# An antibody Fv against small nuclear ribonucleoprotein E

The binder covers a surface where a helix of the target lies beside several strands, forming a hydrophobic patch with polar and charged residues around its rim. The target is small nuclear ribonucleoprotein E from Eumalacostraca, and the sequence may represent one domain of it.

Target sequence: MSYAGKPKVQKVMVQPINLIFRYLQSRARVQVWLYENQNLRIEGHIIGFDEYMNVMLDQAEEVHMKKGTRKTVGRILLKGDNITLIQNSNPEIDVSGGL

Starting Fv: VH: DVQLQESGPSLVKPSQTLSLTCSVTGDSLLANFVSWIRKFPGNRLEYMGYVNFYDETNYNPSLKSRISITRDTSKNQYYLDLNSVTTEDTATYYCANYLFEYWGQGTLVTVSA VL: DIVLTQSPATLSVTPGNSVSLSCRASQSVSSFLHWYQQKSHESPRLLIKYASESVSGIPSRFSGSGSGTDFTLSINSVETEDFGMYFCQQDRSDLHTFGGGTKLEIK

Structure prediction before any mutation:
Amino acid sequence: MSYAGKPKVQKVMVQPINLIFRYLQSRARVQVWLYENQNLRIEGHIIGFDEYMNVMLDQAEEVHMKKGTRKTVGRILLKGDNITLIQNSNPEIDVSGGL
Amino acid sequence: DVQLQESGPSLVKPSQTLSLTCSVTGDSLLANFVSWIRKFPGNRLEYMGYVNFYDETNYNPSLKSRISITRDTSKNQYYLDLNSVTTEDTATYYCANYLFEYWGQGTLVTVSA
Amino acid sequence: DIVLTQSPATLSVTPGNSVSLSCRASQSVSSFLHWYQQKSHESPRLLIKYASESVSGIPSRFSGSGSGTDFTLSINSVETEDFGMYFCQQDRSDLHTFGGGTKLEIK
């Protein structure tokens, strides 16, 4: 394997598996930041995940950061290698710019 | 989608160990945390506990001295062991995912002498 | 333990009429209250999650309301396939608990 000579990730943060489980247990609505797409985030409720950080979201929305719009996408799977960051959702993120 | 199915004996004698298997097929992402629930005669449901994909368990305190929930990753199977059973443990036993969205069809276990 | 008390124990209704089923918690569960239907010889089926959120594939005649300690499942225009047992369940605590159930039967 020859992965050693290349920068691995610009924006990837490693999240402990038990933090992801806490989000599932608390039924938190989370916002997921995507690798290589800073203009799109996904929000939803975590309903399943595995040791590779693959995450199933329910009642998910695409959050288009540049336009400030949202699109409902329902139940989706996010592959762990596409995830930069998972964080608890913030109401200000959902309605920012409303002034 | 996920399918869960319970299997094991339908009759167990008092003081023995009740052992059940939950086999999981389909999208394992939704059911790699498996819970056991039982329904007594008279329609009372009782949460028993769970095991997750990294072997962390959580047990109902009323059962903690007698219960063990384990798994075999290679077979995608989850096991319930309940020691020292009495006739009060007669129930239909279900496995389900952590959020109780997917349930097995249930297996009736009768404890009698 | 959080005790969930369902009432009535049995509810008789003529198809086409609407009904409400009650679930009362011994302490606040916020909105972490879910409703299930169980027909004879079947597994429980999730109807409503988080007190009032719809579940995909569940008829719109089922709706839920409440928060804290008092919760209601409403069935508008009951159909013959709706008869069976209904349970509430909370997961506010790690010790998940269920209500005693309400039997919905034909009048």
């Amino acid at each position: 394997m020859s992965y050693a000579g290349k920068p691995k990730v610009q924006k990837v943060m490693v999240q402990p598996i038990n933090l992801i489980f806490r989000y599932l247990q608390s039924r938190a609505r989370v916002q997921v930041w995507l690798y290589e797409n800073q203009n799109l985030r996904i929000e939803g409720h975590i309903i399943g995940f595995d040791e590779y950080m693959n995450v199933m979201l329910d009642q998910a929305e695409e959050v288009h950061m540049k336009k400030g719009t949202r699109k409902t996408v329902g139940r989706i799977l996010l592959k762990g290698d596409n995830i930069t960051l998972i964080q608890n959702s913030n109401p200000e993120i959902d309605v920012s710019g409303g002034l | 989608d996920v399918q869960l199915q319970e299997s094991g004996p339908s009759l167990v004698k008092p003081s023995q160990t009740l052992s059940l298997t939950c086999s999981v097929t389909g999208d394992s992402l939704l059911a790699n945390f498996v819970s056991w629930i039982r329904k007594f005669p008279g329609n009372r449901l009782e949460y028993m506990g769970y095991v997750n994909f990294y072997d962390e368990t959580n047990y109902n305190p009323s059962l903690k001295s007698r219960i063990s929930i384990t798994r075999d990753t290679s077979k995608n199977q989850y096991y319930l062991d309940l020691n020292s059973v009495t006739t009060e443990d007669t129930a239909t036993y279900y496995c389900a995912n952590y959020l109780f969205e997917y349930w097995g069809q249930g297996t009736l276990v009768t404890v009698s002498a | 333990d959080i005790v969930l008390t369902q009432s009535p124990a049995t509810l008789s209704v003529t198809p086409g009429n609407s009904v409400s089923l009650s679930c009362r918690a011994s302490q606040s569960v916020s909105s972490f209250l879910h409703w299930y239907q169980q027909k004879s010889h079947e597994s429980p089926r999730l109807l409503i999650k988080y007190a009032s959120e719809s579940v995909s594939g569940i008829p719109s005649r089922f709706s839920g309301s409440g928060s804290g300690t008092d919760f209601t499942l409403s069935i508008n225009s009951v159909e013959t396939e709706d008869f069976g047992m209904y349970f509430c369940q909370q997961d506010r605590s790690d010790l998940h608990t269920f209500g005693g159930g309400t039997k919905l039967e034909i009048k």

Binder residues are labelled HC (heavy chain) or LC (light chain), and residues without a chain label belong to the target. Numbering is sequential along each chain. All structures here come from a model, and every effect on binding is predicted from them rather than measured.

At the outset, the HC loops cover I17, F21 and L24 on the helix and I47, F49 and M56 on the strands. The LC meets R27, D58 and Q59. Each variant is made from the current lead, initially the starting Fv, and compared with it.

## The helix face and its rim

HC Y50L with HC E101Y is a much poorer predicted binder. In the lead, HC Y50 in CDR-H2 rests against F21, and HC E101 in CDR-H3 forms a salt bridge with R75. The variant gives up both an aromatic ring and a complementary charge, and the model cannot place it reliably. Either loss could be responsible.

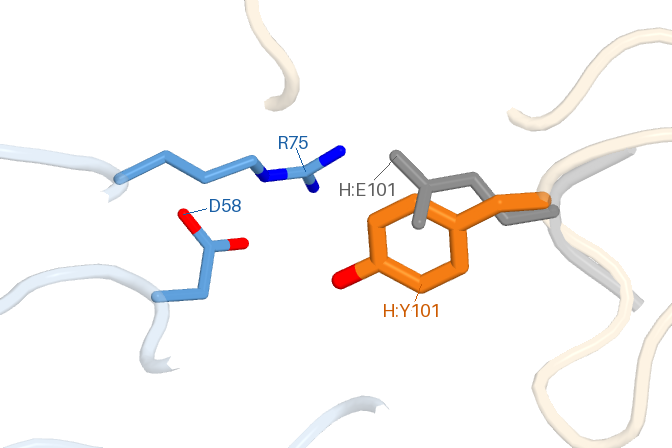
HC E101Y near D58 and R75, overlaid on the lead's pose, with the old side chain gray, the new one orange and target residues blue. Each close-up shows one of several predicted models, with close polar atoms joined by dashes; the text follows the consensus of the predictions, so the two can differ.

With HC Y98E, LC K49L and LC E53M together, predicted affinity falls steeply. HC Y98 in CDR-H3 lies against F21, L24 and Q25 and hydrogen-bonds to Q25. LC K49, a framework residue, pairs with D58 but sits near the like charge of R75, while LC E53 hydrogen-bonds to Q59. No dependable pose emerges to show which change matters.

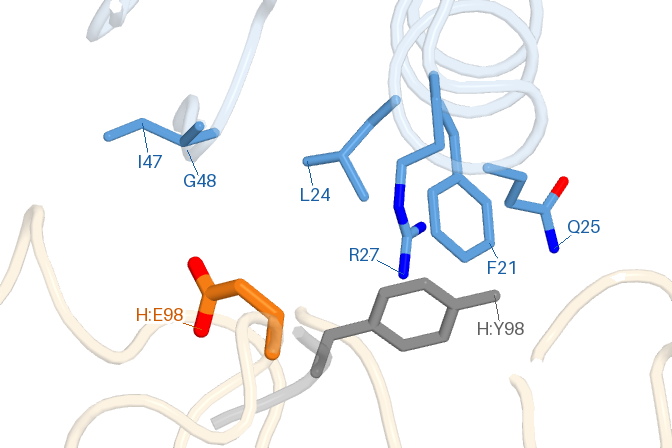
HC Y98E overlaid on the lead's pose, with F21, L24, Q25 and R27.

The pair HC Y50R and HC F53N is predicted to bind more weakly. These CDR-H2 rings cover F21 and the I17, F49, D50 and E51 cluster, respectively. The variant's placement is uncertain, but polar replacements probably suit the hydrophobic parts of that surface less well.

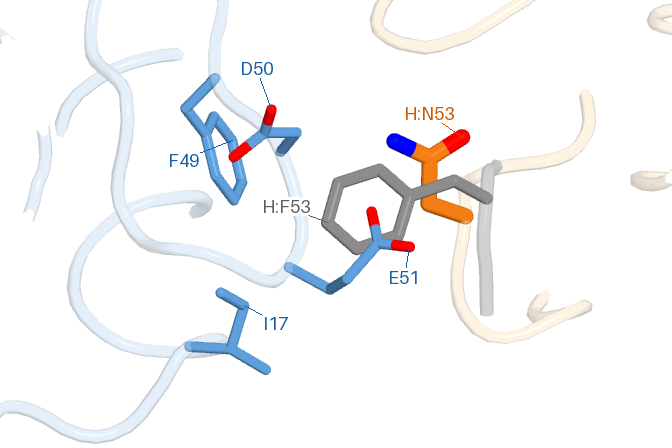
HC F53N overlaid on the lead's pose, among I17, F49, D50 and E51.

HC Y98E alone is far less likely to bind, by the model. It too lacks a reliable pose, so this mutation is enough to produce a loss like that of the earlier triple. A carboxylate is plausibly a poor substitute for a ring lying against F21 and L24.

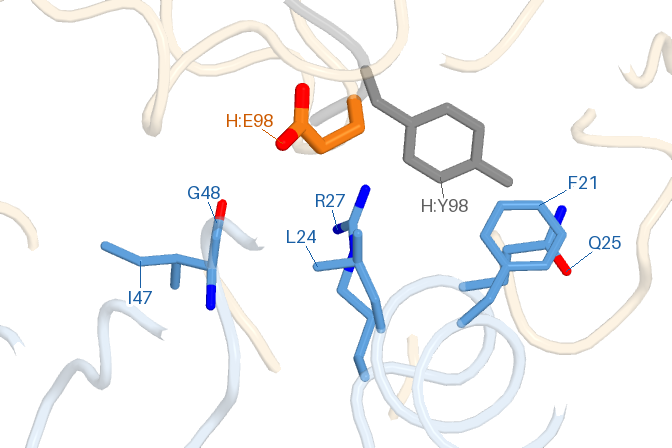
HC Y98E beside F21, L24, Q25 and R27.

## The strands and the end of the helix

Combining HC L29D, LC Y50S and LC D94P is predicted to be severely damaging. In the lead, HC L29 in CDR-H1 sits against F49, D50 and N54. LC Y50 packs against R27 and hydrogen-bonds to it, and LC D94 only grazes Q25. An acid next to D50 could be repelled, and serine cannot cover R27 as tyrosine does, but the model finds no settled arrangement and the effects cannot be separated.

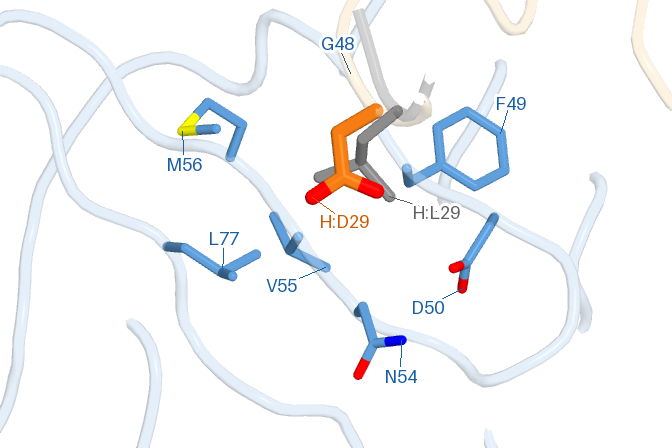
HC L29D overlaid on the lead's pose, near F49, D50, N54 and M56.

Predicted affinity drops sharply with HC Y98F. Phenylalanine keeps the ring that meets F21 and L24 but lacks the hydroxyl available for bonding to Q25, and the pose becomes uncertain. Together with the glutamate result, this suggests that the site needs both the ring and its polar tip.

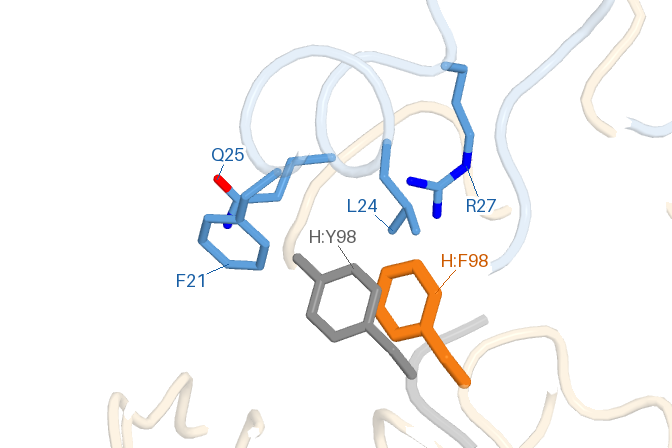
HC Y98F with F21, L24, Q25 and R27.

HC L29S plus HC N32L is predicted to bind far more weakly. Serine removes most of the nonpolar side chain that meets F49, while leucine cannot make the hydrogen bond from HC N32 to the F49 backbone. There is no trustworthy pose from which to judge either change.

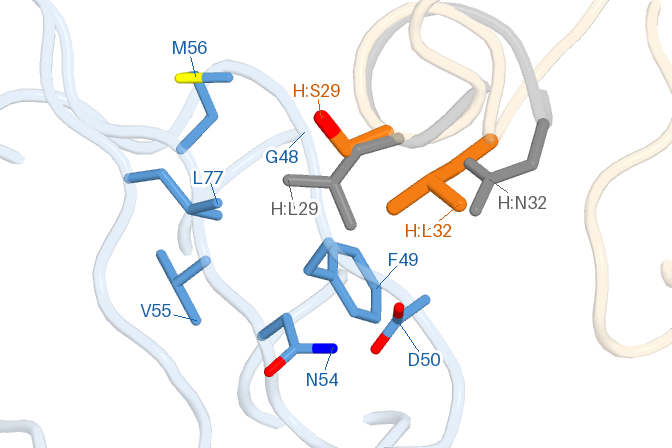
HC L29S and HC N32L overlaid on the lead's pose, near F49, D50, N54 and M56.

HC N32G is predicted to be tolerated, with essentially no change, and is not kept. Glycine makes no steady contact, so the bond to the F49 backbone disappears. HC L30 also loses M56, and HC Y98 loses its packing on F21 and Q25. The backbone bond therefore seems dispensable, which points toward HC L29S or the added leucine as the trouble in the previous pair.

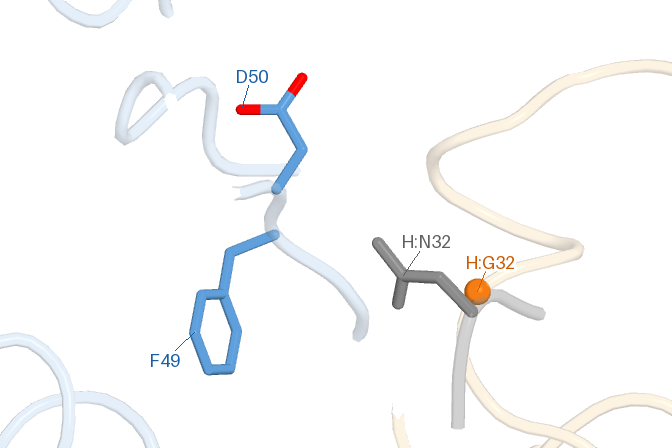
HC N32G beside F49 and D50.

HC L99W gives a better predicted binder and becomes the current lead. The CDR-H3 leucine touches L24, R27 and I47, whereas tryptophan keeps only L24 and I47. R27 changes partners, gaining a salt bridge with LC E53 while losing its salt bridge with LC D91 and its hydrogen bond with LC Y50. The broad ring may cover the hydrophobic patch better, though the contacts alone do not explain the gain.

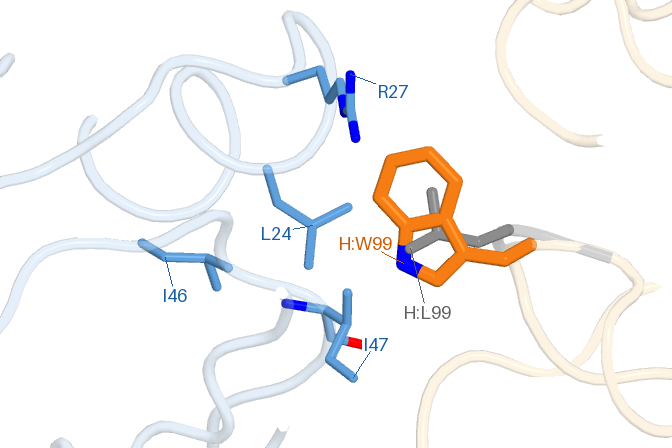
HC L99W with L24, R27, I46 and I47.

Predicted affinity holds steady with HC L30F, and the lead stays as it is. Both side chains pack against I47 and M56, so the larger ring finds no new partner. Elsewhere, HC Y50 gains a hydrogen bond to Q25 and HC Y54 trades its bond to N18 for packing, while LC K49 and LC E53 lose their links to D58 and Q59.

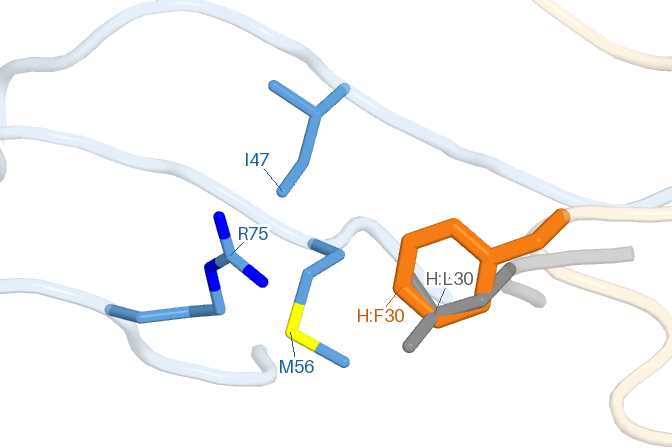
HC L30F near I47, M56 and R75.

## CDR-H2 and the neighbouring loops

By the model, HC Y54P is much less likely to bind. The tyrosine packs against I17 and hydrogen-bonds to N18, and with proline no clear pose is found. Besides removing those contacts, proline restricts the backbone and may distort CDR-H2.

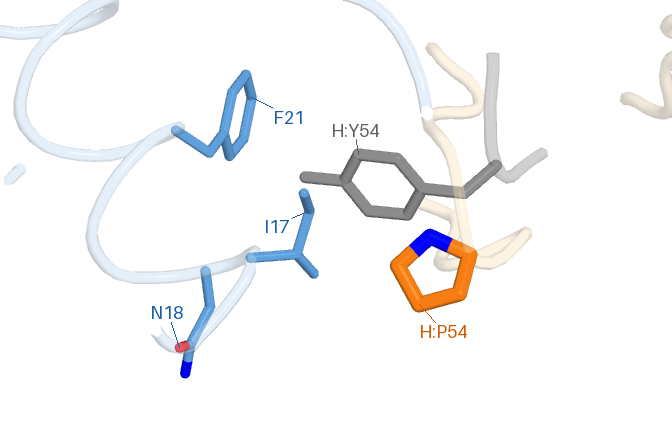
HC Y54P beside I17, N18 and F21.

HC F53P with LC Y50H is predicted to be heavily damaging. Proline replaces the ring that spans I17, F49, D50 and E51, and histidine puts a smaller ring where LC Y50 leans on R27. The model cannot position this variant with confidence. Loop distortion is again plausible, but the LC mutation may contribute.

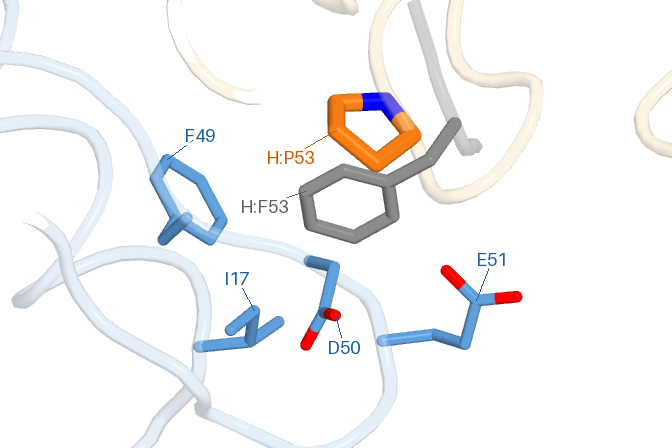
HC F53P among I17, F49, D50 and E51.

With HC N52M, HC E56Y and HC W99I, predicted affinity rises, and all three are carried forward. HC N52 and HC E56 only brush F21. In their place, methionine packs against M13, F21 and F49, and tyrosine lies on V12 and M13 and hydrogen-bonds to the M13 backbone. HC I99 keeps I47 but lets go of L24.

The pose also shifts: HC L29 now reaches V55, M56 and L77, while HC Y54 leaves I17 and N18, and HC Y98 leaves F21. Better coverage of hydrophobic surface is a likely reason for the gain, although no single mutation can be credited.

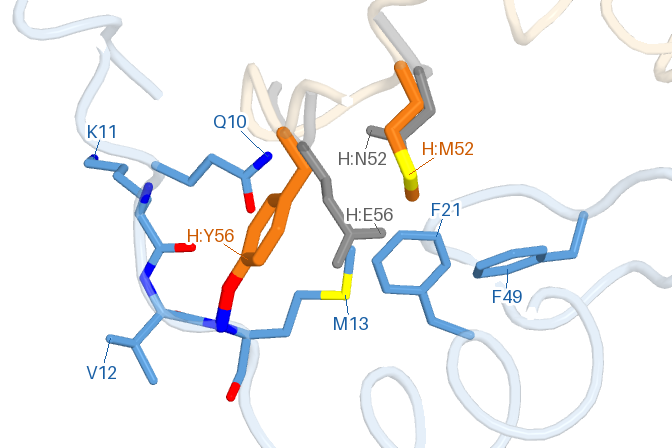
HC N52M and HC E56Y near V12, M13, F21 and F49, with the previous binder overlaid on the new pose.

HC N32R together with LC S31N is predicted to bind more tightly and becomes the current lead. Arginine exchanges the bond to the F49 backbone for a salt bridge with D50. In CDR-L1, where serine has no steady contact, asparagine hydrogen-bonds to Q59. Each supplies a complementary partner for the polar rim, and either or both may account for the improvement.

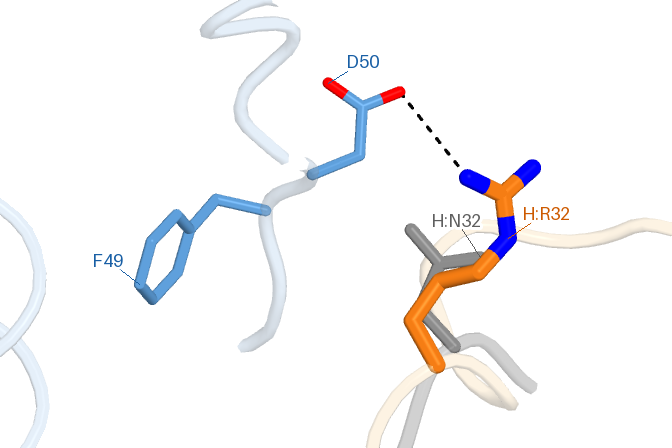
HC N32R beside F49 and D50.

## Packing along the strands and the acidic edge

The combination of HC L29V and LC Y50F is a poorer predicted binder. Leucine spans F49, D50, N54, V55, M56 and L77, whereas the shorter valine touches only G48, F49 and L77. LC Y50 by now packs against H45, D58 and Q59 and hydrogen-bonds to H45 and D58. Phenylalanine loses those bonds and the H45 packing. HC R32 still touches D50 but without its salt bridge, so shorter reach and lost polar pairing may both contribute.

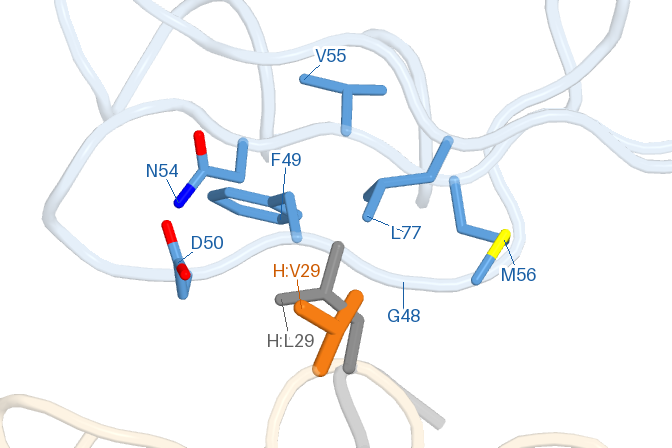
HC L29V with G48, F49, N54, M56 and L77.

HC L29I leaves predicted affinity about where it is and is not adopted. Isoleucine keeps most of leucine's partners, exchanging V55 for G48, while HC F33 loses contact with F21. An aliphatic side chain of this size appears to suffice with either branching pattern.

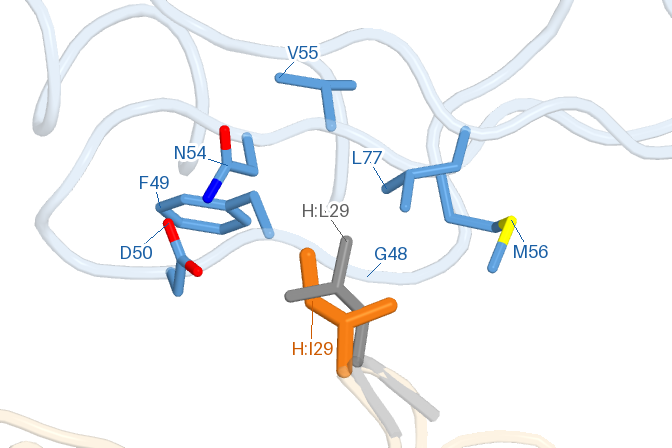
HC L29I near G48, F49, N54, M56 and L77, with the lead overlaid on the new pose.

Tried on this lead, HC L30F is again predicted to be tolerated, and leucine stays. The ring covers the same I47 and M56. The HC R32 salt bridge with D50 and the HC F33 contact with F21 both drop out without a clear predicted cost, a caution against leaning heavily on any one modelled contact.

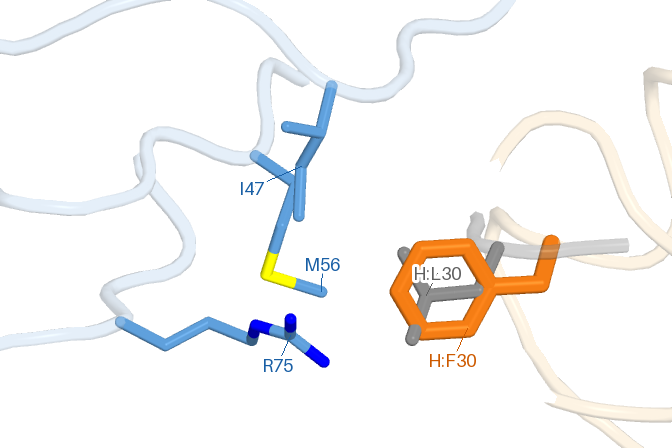
HC L30F beside I47, M56 and R75.

HC Y54M is about as likely to bind as the lead, by the model, and is not kept. Tyrosine rests on E51, while methionine turns to I17, which HC F53 no longer touches. HC R32 gains a salt bridge with E51, and HC Y56 picks up N18. Although the lead differs, this suggests that the earlier proline result reflects backbone restriction more than a need for tyrosine.

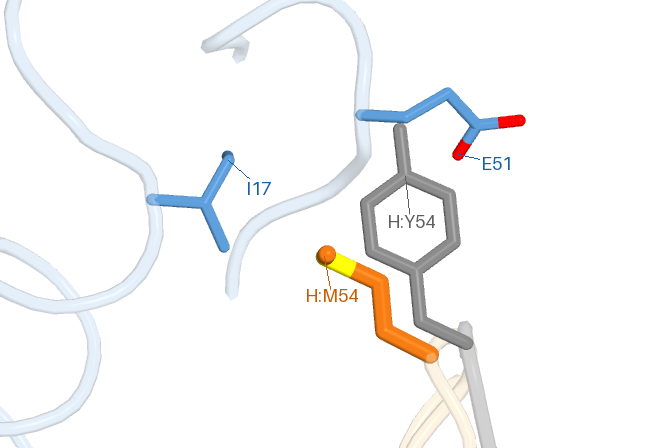
HC Y54M with I17 and E51.

## What the predictions favor on this surface

The best design carries HC N32R, N52M, E56Y and L99I (by way of tryptophan), plus LC S31N. It is a far better predicted binder than the starting Fv, and its interface is modelled with confidence.

Final Fv: VH: DVQLQESGPSLVKPSQTLSLTCSVTGDSLLARFVSWIRKFPGNRLEYMGYVMFYDYTNYNPSLKSRISITRDTSKNQYYLDLNSVTTEDTATYYCANYIFEYWGQGTLVTVSA VL: DIVLTQSPATLSVTPGNSVSLSCRASQSVSNFLHWYQQKSHESPRLLIKYASESVSGIPSRFSGSGSGTDFTLSINSVETEDFGMYFCQQDRSDLHTFGGGTKLEIK

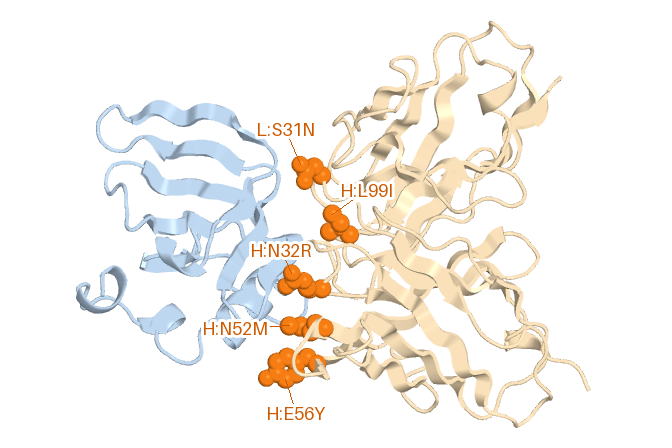
The final complex, with the target pale blue, the binder pale orange and side chains that differ from the start shown as orange spheres.

The predictions favor broad hydrophobic coverage of the helix and strands. In the final model, HC F33, Y50, M52 and Y56 gather around F21, and HC F53 spans I17 and F49. HC position 29 suits leucine or isoleucine against F49, M56 and L77. HC position 30 accepts leucine or phenylalanine, and both tryptophan and isoleucine at HC position 99 appear in improved leads, covering I47.

At the rim, the model favors matched polar groups. HC Y98 has the clearest single-mutation support, and ends with its ring on L24 and a hydrogen bond to R27. HC R32 pairs with D50, HC E101 with R75, LC N31 with Q59, and LC Y50 with H45 and D58, although the evidence for these comes from combined mutations.

The predictions argue against glutamate or phenylalanine at HC position 98 and proline at HC position 54. Less directly, they discourage short or polar side chains at HC position 29, replacing the rings at HC positions 50 and 53, and giving up the tyrosine at LC position 50.